# Designing a nanobody against translation initiation factor 1A

The target, translation initiation factor 1A from Thermoproteaceae: MARLRIINFYRSAYCSAMSEFRLPGEGEILGKVIEMLGDGRFKVICADGQIRVARLPGRLRRRLWLKAGDYVIVALWDFDREKGDIVHKYEKRDVEELKRRGFAEAIEALDSYA

The starting binder, a nanobody (VHH): EVKLVESGGGLVQPGGSLRLSCAASGSVSKILLMGWYRQTPGKQRDLVADIAKWGIIFYGDSVKGRFTISRDNTKNTVYLQMNSLKPEDTAVYYCYGRVLGNVEYWGQGTQVTVSS

A model of the two together, with the target as the first chain:
Amino acid sequence: MARLRIINFYRSAYCSAMSEFRLPGEGEILGKVIEMLGDGRFKVICADGQIRVARLPGRLRRRLWLKAGDYVIVALWDFDREKGDIVHKYEKRDVEELKRRGFAEAIEALDSYA
Amino acid sequence: EVKLVESGGGLVQPGGSLRLSCAASGSVSKILLMGWYRQTPGKQRDLVADIAKWGIIFYGDSVKGRFTISRDNTKNTVYLQMNSLKPEDTAVYYCYGRVLGNVEYWGQGTQVTVSS
């Protein structure tokens, strides 16, 4: 019983980490939410040093609850890199893995923003 | 304070190459993004390329495939390798750096002239 639950949990967690751990890709950047602006818009400090107003697209608004301090991926708009869409939220447990994946210094920098 | 100093500009024939350098000094640990803008007289500055400390690189459409930006964090220096230069690339090239919170610093500019 417990052995089977441990094996299933370990196998599931391992597969997710290896194949599905979300990192910023092309046109995307790590950020930290600093303020909710309403109407699905958020003020985000991003790892290139820029503060952006980012939008949470309608399809995600029912699934993601964002608050100040959350780490997110922002997909920058093709025609206006001053703006972007929030496409991913990191859960607390994922932040440690994000640090291990090479983003520890980026997170430290974002955390230094008052 | 951050100070940025460009070098490597000059006169080159069409099809030629130049390498620009921009060395940062002062509070360099705070610089998250470095890059290049260019400006011709009477026009707004155009983004040429930038590179973030953590890997994101952007190129302007007119230079993509011809220019390569790179960054040496141990020297706090950004480089712009400019290949297949065209007369349209003639401009003053400005280095810029951004620290957290939209604070930007600019160099004095270096002239690049592409002419026969």
């Amino acid at each position: 019983m417990a052995r089977l639950r441990i094996i299933n949990f370990y196998r599931s967690a391992y597969c997710s980490a290896m194949s599905e751990f979300r990192l910023p890709g092309e046109g995307e950047i790590l950020g930290k939410v600093i303020e909710m602006l309403g109407d699905g818009r958020f003020k985000v400090i991003c790892a290139d040093g820029q503060i952006r107003v980012a939008r949470l697209p309608g399809r995600l608004r029912r699934r993601l609850w964002l608050k100040a301090g959350d780490y997110v991926i922002v997909a920058l708009w093709d025609f206006d890199r001053e703006k972007g869409d929030i496409v991913h939220k990191y859960e607390k447990r994922d932040v440690e893995e994000l640090k291990r994946r090479g983003f520890a210094e980026a997170i430290e920098a974002l955390d230094s923003y008052a | 304070e951050v100070k940025l100093v460009e070098s490597g500009g000059g006169l080159v024939q069409p099809g030629g190459s130049l390498r620009l350098s921009c060395a940062a000094s002062g509070s360099v640990s705070k610089i998250l993004l470095m890059g290049w803008y260019r400006q011709t007289p009477g026009k707004q500055r155009d983004l040429v390329a930038d590179i973030a400390k953590w890997g994101i690189i952007f190129y302007g459409d007119s230079v993509k495939g011809r220019f390569t930006i790179s960054r040496d964090n141990t020297k706090n220096t950004v480089y712009l390798q400019m290949n297949s230069l065209k007369p349209e690339d003639t401009a003053v090239y400005y280095c810029y750096g951004r620290v957290l919170g939209n604070v930007e610093y600019w160099g004095q500019g270096t002239q690049v002239t592409v002419s026969s």

Residues are numbered sequentially along each chain, without an antibody numbering scheme. All structures and binding effects here are predicted, not measured.

The site centres on the target's A47–D48 loop and the strand continuing through G49, Q50 and I51. Nearby lie I29, L76, R81 and a helical surface including E105, A106, A109 and Y113. Initially, the binder's CDR1 rests on the loop, CDR2 reaches I29, R81 and the helix, and CDR3 runs along the strand. Each design modifies the best design so far, and replacements always refer to the binder.

## CDR1 and CDR2 around the target's D48

Scoring L32→F with F58→L suggests much poorer binding. Beforehand, L32 in CDR1 lies against the target's D48 and G49, and F58 in CDR2 against its R81. Afterwards, no reliable complex emerges. Crowding at 32 or loss of the flat ring at 58 could be responsible. Neither replacement is kept.

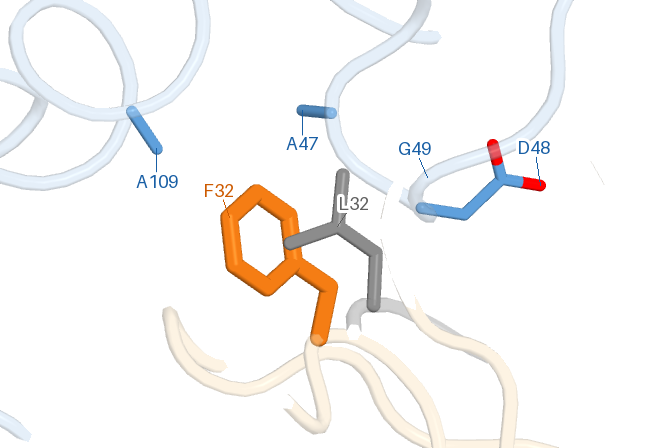
L32→F near target A47, D48, G49 and A109, with the old side chain gray, the new one orange and target residues blue. In every panel, a dashed line is a polar contact in that particular model; a bond that most other predictions lack is treated as absent in the text.

Should L33→S and I56→Y be made, recognition of the target is expected to improve. L33 only rests against the target's D48, whereas serine also hydrogen-bonds to its backbone. Position 56 exchanges contact with the target's I29 for L76, and binder L47 and D50 pack against target R81, although D50 also approaches the like-charged D48. The new hydrogen bond may help, but the replacements share the credit. Both carry forward.

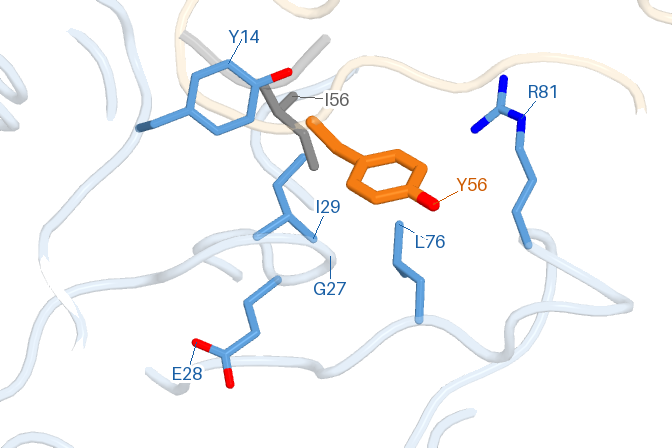
I56→Y among target E28, I29, L76 and R81.

## CDR3 along the target's strand

The binder is altered by R98→H, and its predicted grip loosens greatly. Arginine hydrogen-bonds to the target's D48 backbone and lies across G49 and Q50, while histidine retains only Q50. The shorter ring probably cannot reach as far. R98 stays, despite its proximity to the target's positive R81.

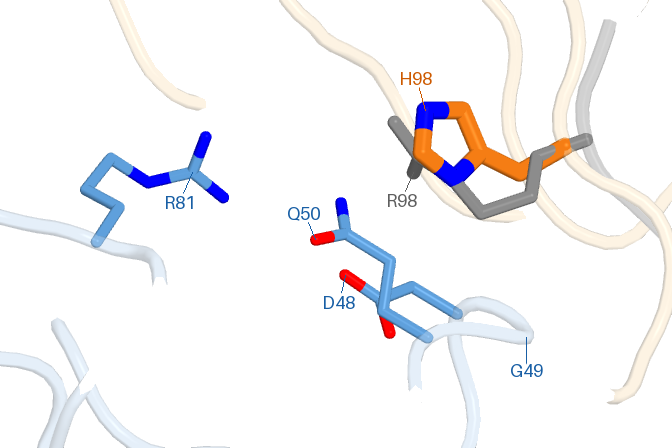
R98→H beside target D48, G49, Q50 and R81.

I'd call S33→N with N102→G a heavy loser for predicted binding. S33 bonds to the target's D48 backbone, while N102 bonds to the backbones of G49 and I51 and touches Q50 and I51. The altered binder finds no dependable placement. Disturbing two backbone attachments together may explain this, and both replacements are dropped.

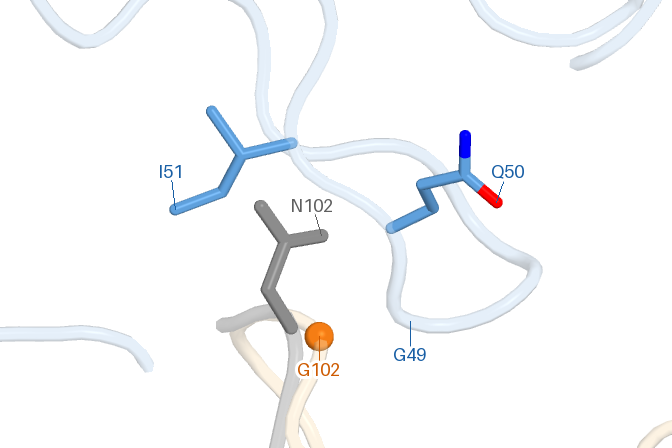
N102→G beside target G49, Q50 and I51.

Scoring Y96→L with R98→S suggests poorer binding. Y96 only grazes the target's R81, and leucine makes no lasting contact. Serine at 98 just brushes the target's D48, giving up arginine's hydrogen bond and packing. Short reach again seems likely to matter, even though binder Y56 gains a bond to target R81. The pair is set aside.

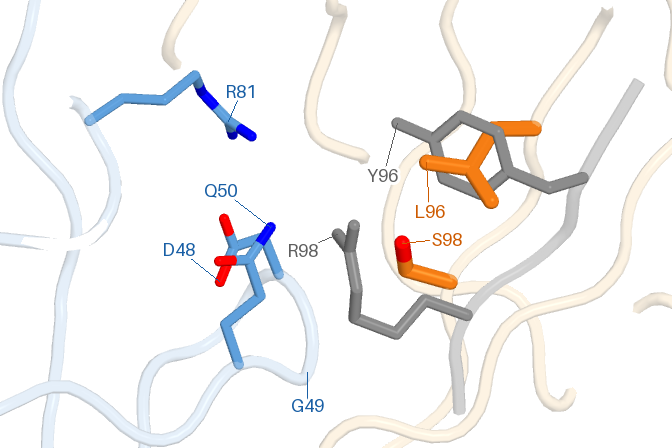
R98→S and Y96→L near target D48, G49, Q50 and R81.

Should N102→S be made, the models expect recognition to improve. Serine preserves both hydrogen bonds to the target's G49 and I51 backbones but sheds the packing on Q50 and I51. Binder L47 and D50 also lose their contacts with target R81, including a salt bridge. Perhaps a compact hydroxyl fits the strand more comfortably, though the contacts alone don't explain the gain. This becomes the best design so far.

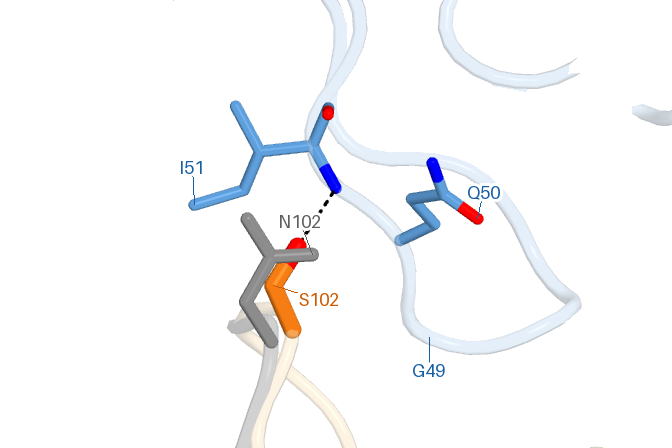
N102→S beside target G49, Q50 and I51.

The binder is altered by G101→N, and its modelled grip is much weakened. Asparagine keeps glycine's backbone bond to the target's G49 and adds contact with Y113. Meanwhile, binder Y56 loses target D48 and bonds to R81 instead. Glycine may permit a close approach or backbone shape that a side chain hinders, so the extra contact need not help. G101 stays.

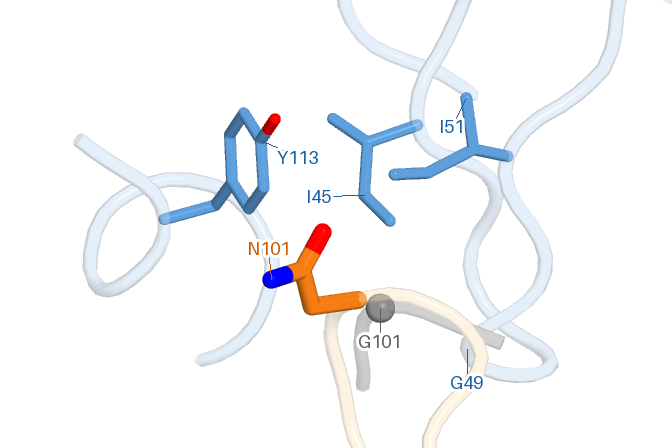
G101→N among target I45, G49, I51 and Y113.

## The flanks: the target's I29, L76 and helix

I'd call Y56→T with S102→G a big loser in the predictions. Y56 by now touches the target's I29, D48, L76 and R81 and hydrogen-bonds to D48. Threonine offers just a bond to the E28 backbone. Glycine at 102 keeps the bond to target G49 but loses I51. Either loss could matter, and restoring the salt bridge from binder D50 to target R81 doesn't compensate. Both are rejected.

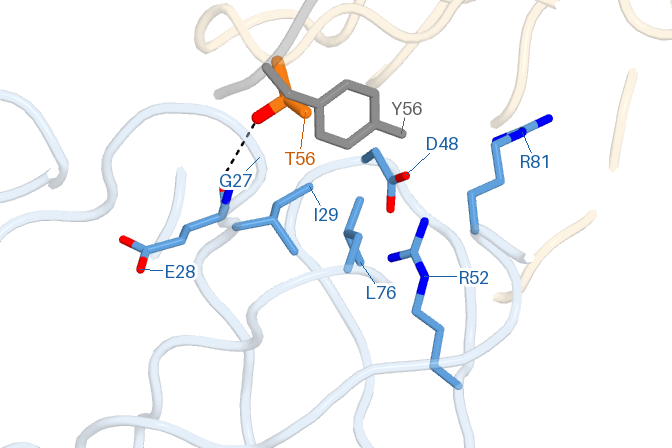
Y56→T among target E28, I29, D48, L76 and R81.

Scoring W54→Y with L100→I suggests better binding. Tryptophan covers the target's F103, E105, A106 and A109. Tyrosine covers only E105 and A106 but adds a hydrogen bond to E105. Isoleucine keeps leucine's contacts with target I45 and Y113 and adds A109 and L110, while binder L32 also reaches A109. The polar bond and fuller hydrophobic packing are both plausible contributors. The pair enters the best design so far.

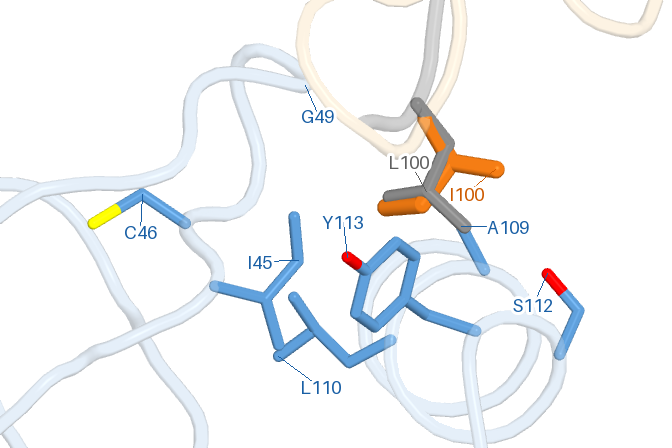
L100→I among target I45, A109, L110 and Y113.

Should Y54→I and G101→L be made, predicted recognition deteriorates sharply. Y54 bonds to the target's E105 and G101 to its G49, but the new design yields no trustworthy complex. Isoleucine lacks the hydroxyl, and leucine adds bulk where asparagine has already fared badly. Either may be responsible, and neither is retained.

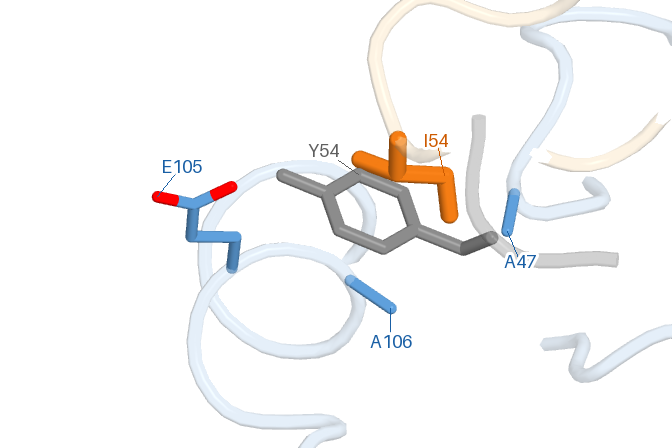
Y54→I near target A47, E105 and A106.

## CDR1 and CDR3 between loop and helix

The binder is altered by L32→D and S102→T, and its computed grip is greatly loosened. It settles in a different orientation. Position 32 leaves the target's A47, D48, G49 and A109 for a salt bridge with R59, and position 102 leaves the strand, merely skimming target D78. Repulsion from target D48, or crowding by threonine's methyl group, might disfavor the original fit. Both are discarded.

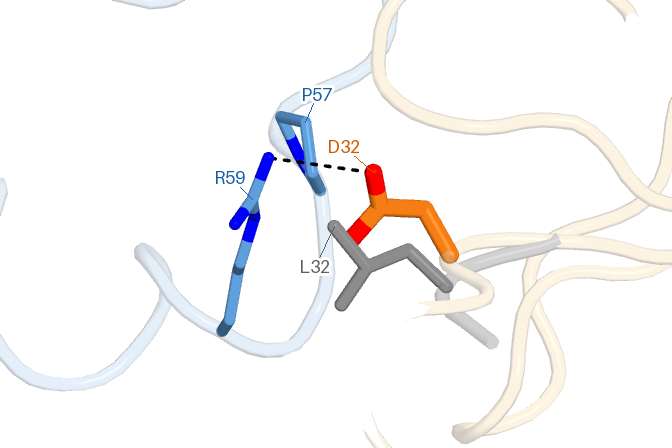
L32→D near target P57 and R59, with the old binder superimposed on the new pose.

I'd call I100→T with S102→R a major loser for expected binding. I100 sits among the target's I45, A109, L110 and Y113, and S102 bonds to its strand. After replacement, the binder's position is uncertain. Threonine brings polarity to a hydrophobic patch, and arginine is far larger than serine, so either could disrupt the fit. Neither carries forward.

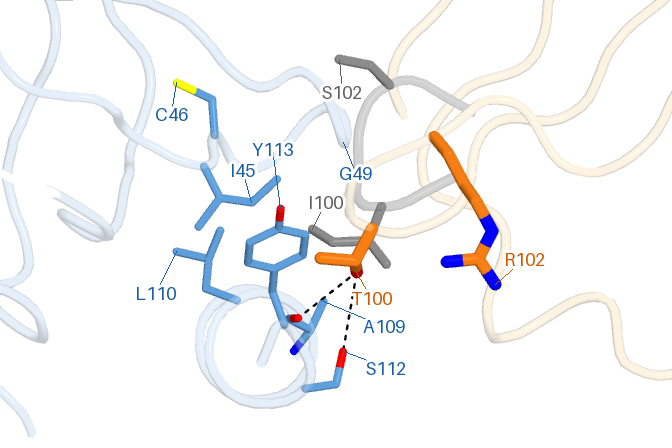
I100→T and S102→R, shown with target I45, G49, A109, L110 and Y113.

Scoring S33→F suggests much poorer binding. Serine nestles against the target's D48 and bonds to its backbone, whereas phenylalanine gives no convincing complex. The ring cannot supply that bond, but neither could the starting leucine, which allowed a complex. Excess bulk is therefore a plausible cause. S33 stays.

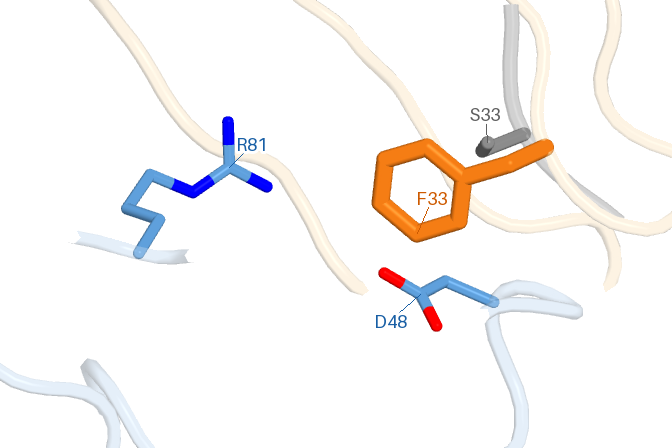
S33→F near target D48 and R81.

Should L32→T and I100→Y be made, modelled recognition deteriorates badly. The binder shifts orientation, and both positions abandon their contacts around the target's loop and helix. T32 scarcely reaches target D85, while Y100 lies against P57, D85 and V87. Lost hydrophobic surface at 32 or an oversized ring at 100 could explain the move. Both are dropped.

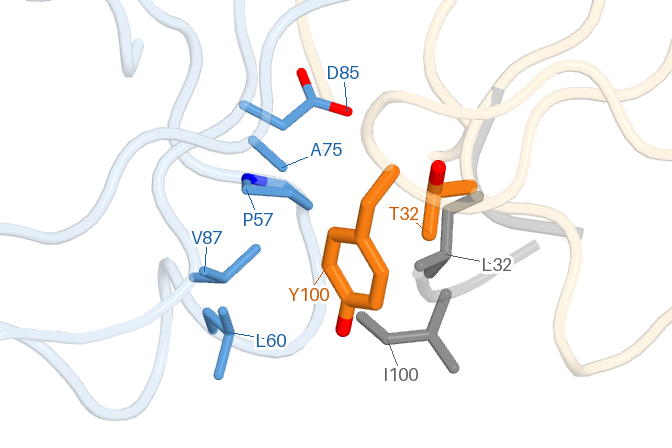
I100→Y and L32→T near target P57, D85 and V87, with the old binder superimposed on the new pose.

## CDR2 and CDR3 on either side of the target's D48

The binder is altered by G55→K, and its predicted grip loosens. Glycine lightly touches the target's I29, while lysine finds no stable partner. Neighboring Y56 gives up its packing and hydrogen bond with target D48 for contacts with G27 and R81. The cost may thus be indirect, through repositioning of CDR2. G55 stays.

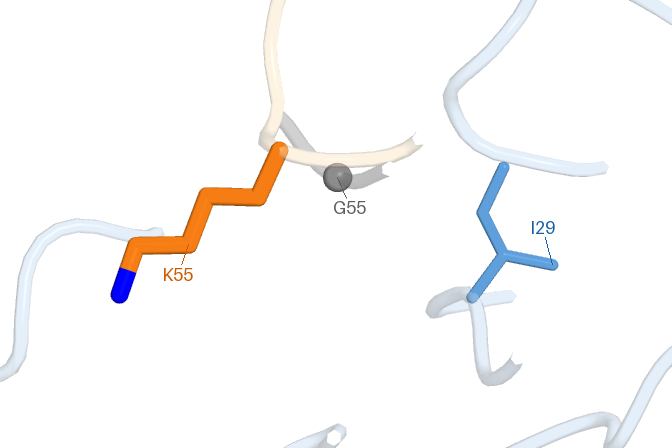
G55→K beside target I29.

I'd call F58→P with R98→L a large loser for predicted binding. Proline still touches the target's R81, and leucine still covers G49 and Q50, but arginine's bond to the D48 backbone disappears. Binder Y56 also loses target I29 and D48. The missing bond fits the other results at 98, although proline may distort CDR2 as well. Neither is kept.

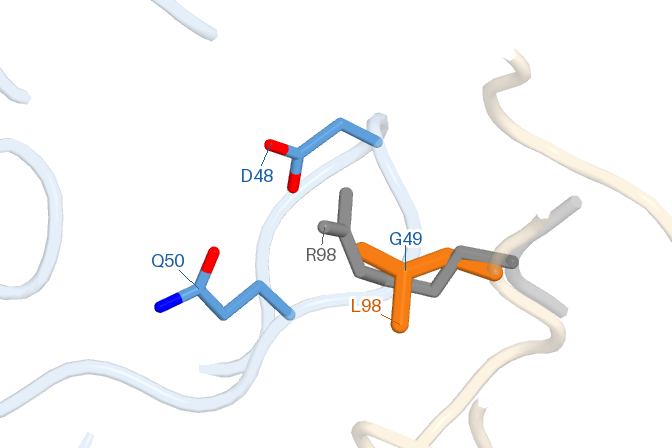
R98→L beside target D48, G49 and Q50.

## The whole interface

The best design overall carries L33→S, W54→Y, I56→Y, L100→I and N102→S. It is predicted to bind far better than the start, with a confidently modelled interface.

Its sequence: EVKLVESGGGLVQPGGSLRLSCAASGSVSKILSMGWYRQTPGKQRDLVADIAKYGYIFYGDSVKGRFTISRDNTKNTVYLQMNSLKPEDTAVYYCYGRVIGSVEYWGQGTQVTVSS

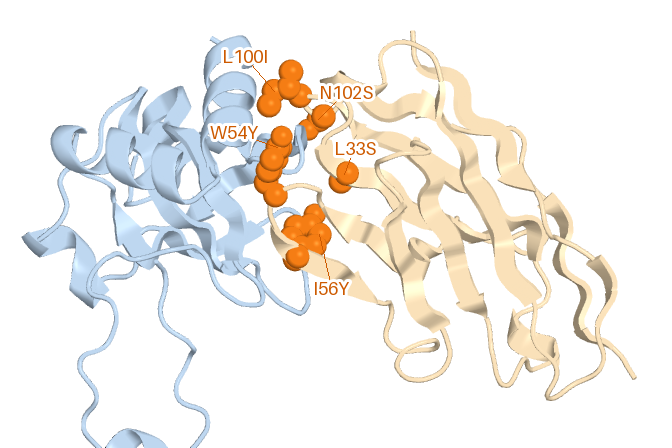
The final complex, with the target pale blue, the binder pale orange and side chains differing from the start as orange spheres.

The predictions favor a binder that hydrogen-bonds to the target's backbone at D48, G49 and I51. This calls for small hydroxyl side chains at binder positions 33 and 102, a long hydrogen-bond donor such as arginine at 98, and glycine at 101.

Around these bonds, they favor aliphatic L32 against the target's loop and A109, and I100 against its I45 and helix. Tyrosines at 54 and 56 combine packing with bonds to target E105 and D48 respectively, while binder F58 covers target R81. Support for these five positions comes from paired replacements, so their individual contributions remain uncertain.

The models argue against a bulky ring at 33, shortening 98, and adding side chains at 55 or 101. More tentatively, they discourage polar or aromatic replacements at 32 and 100.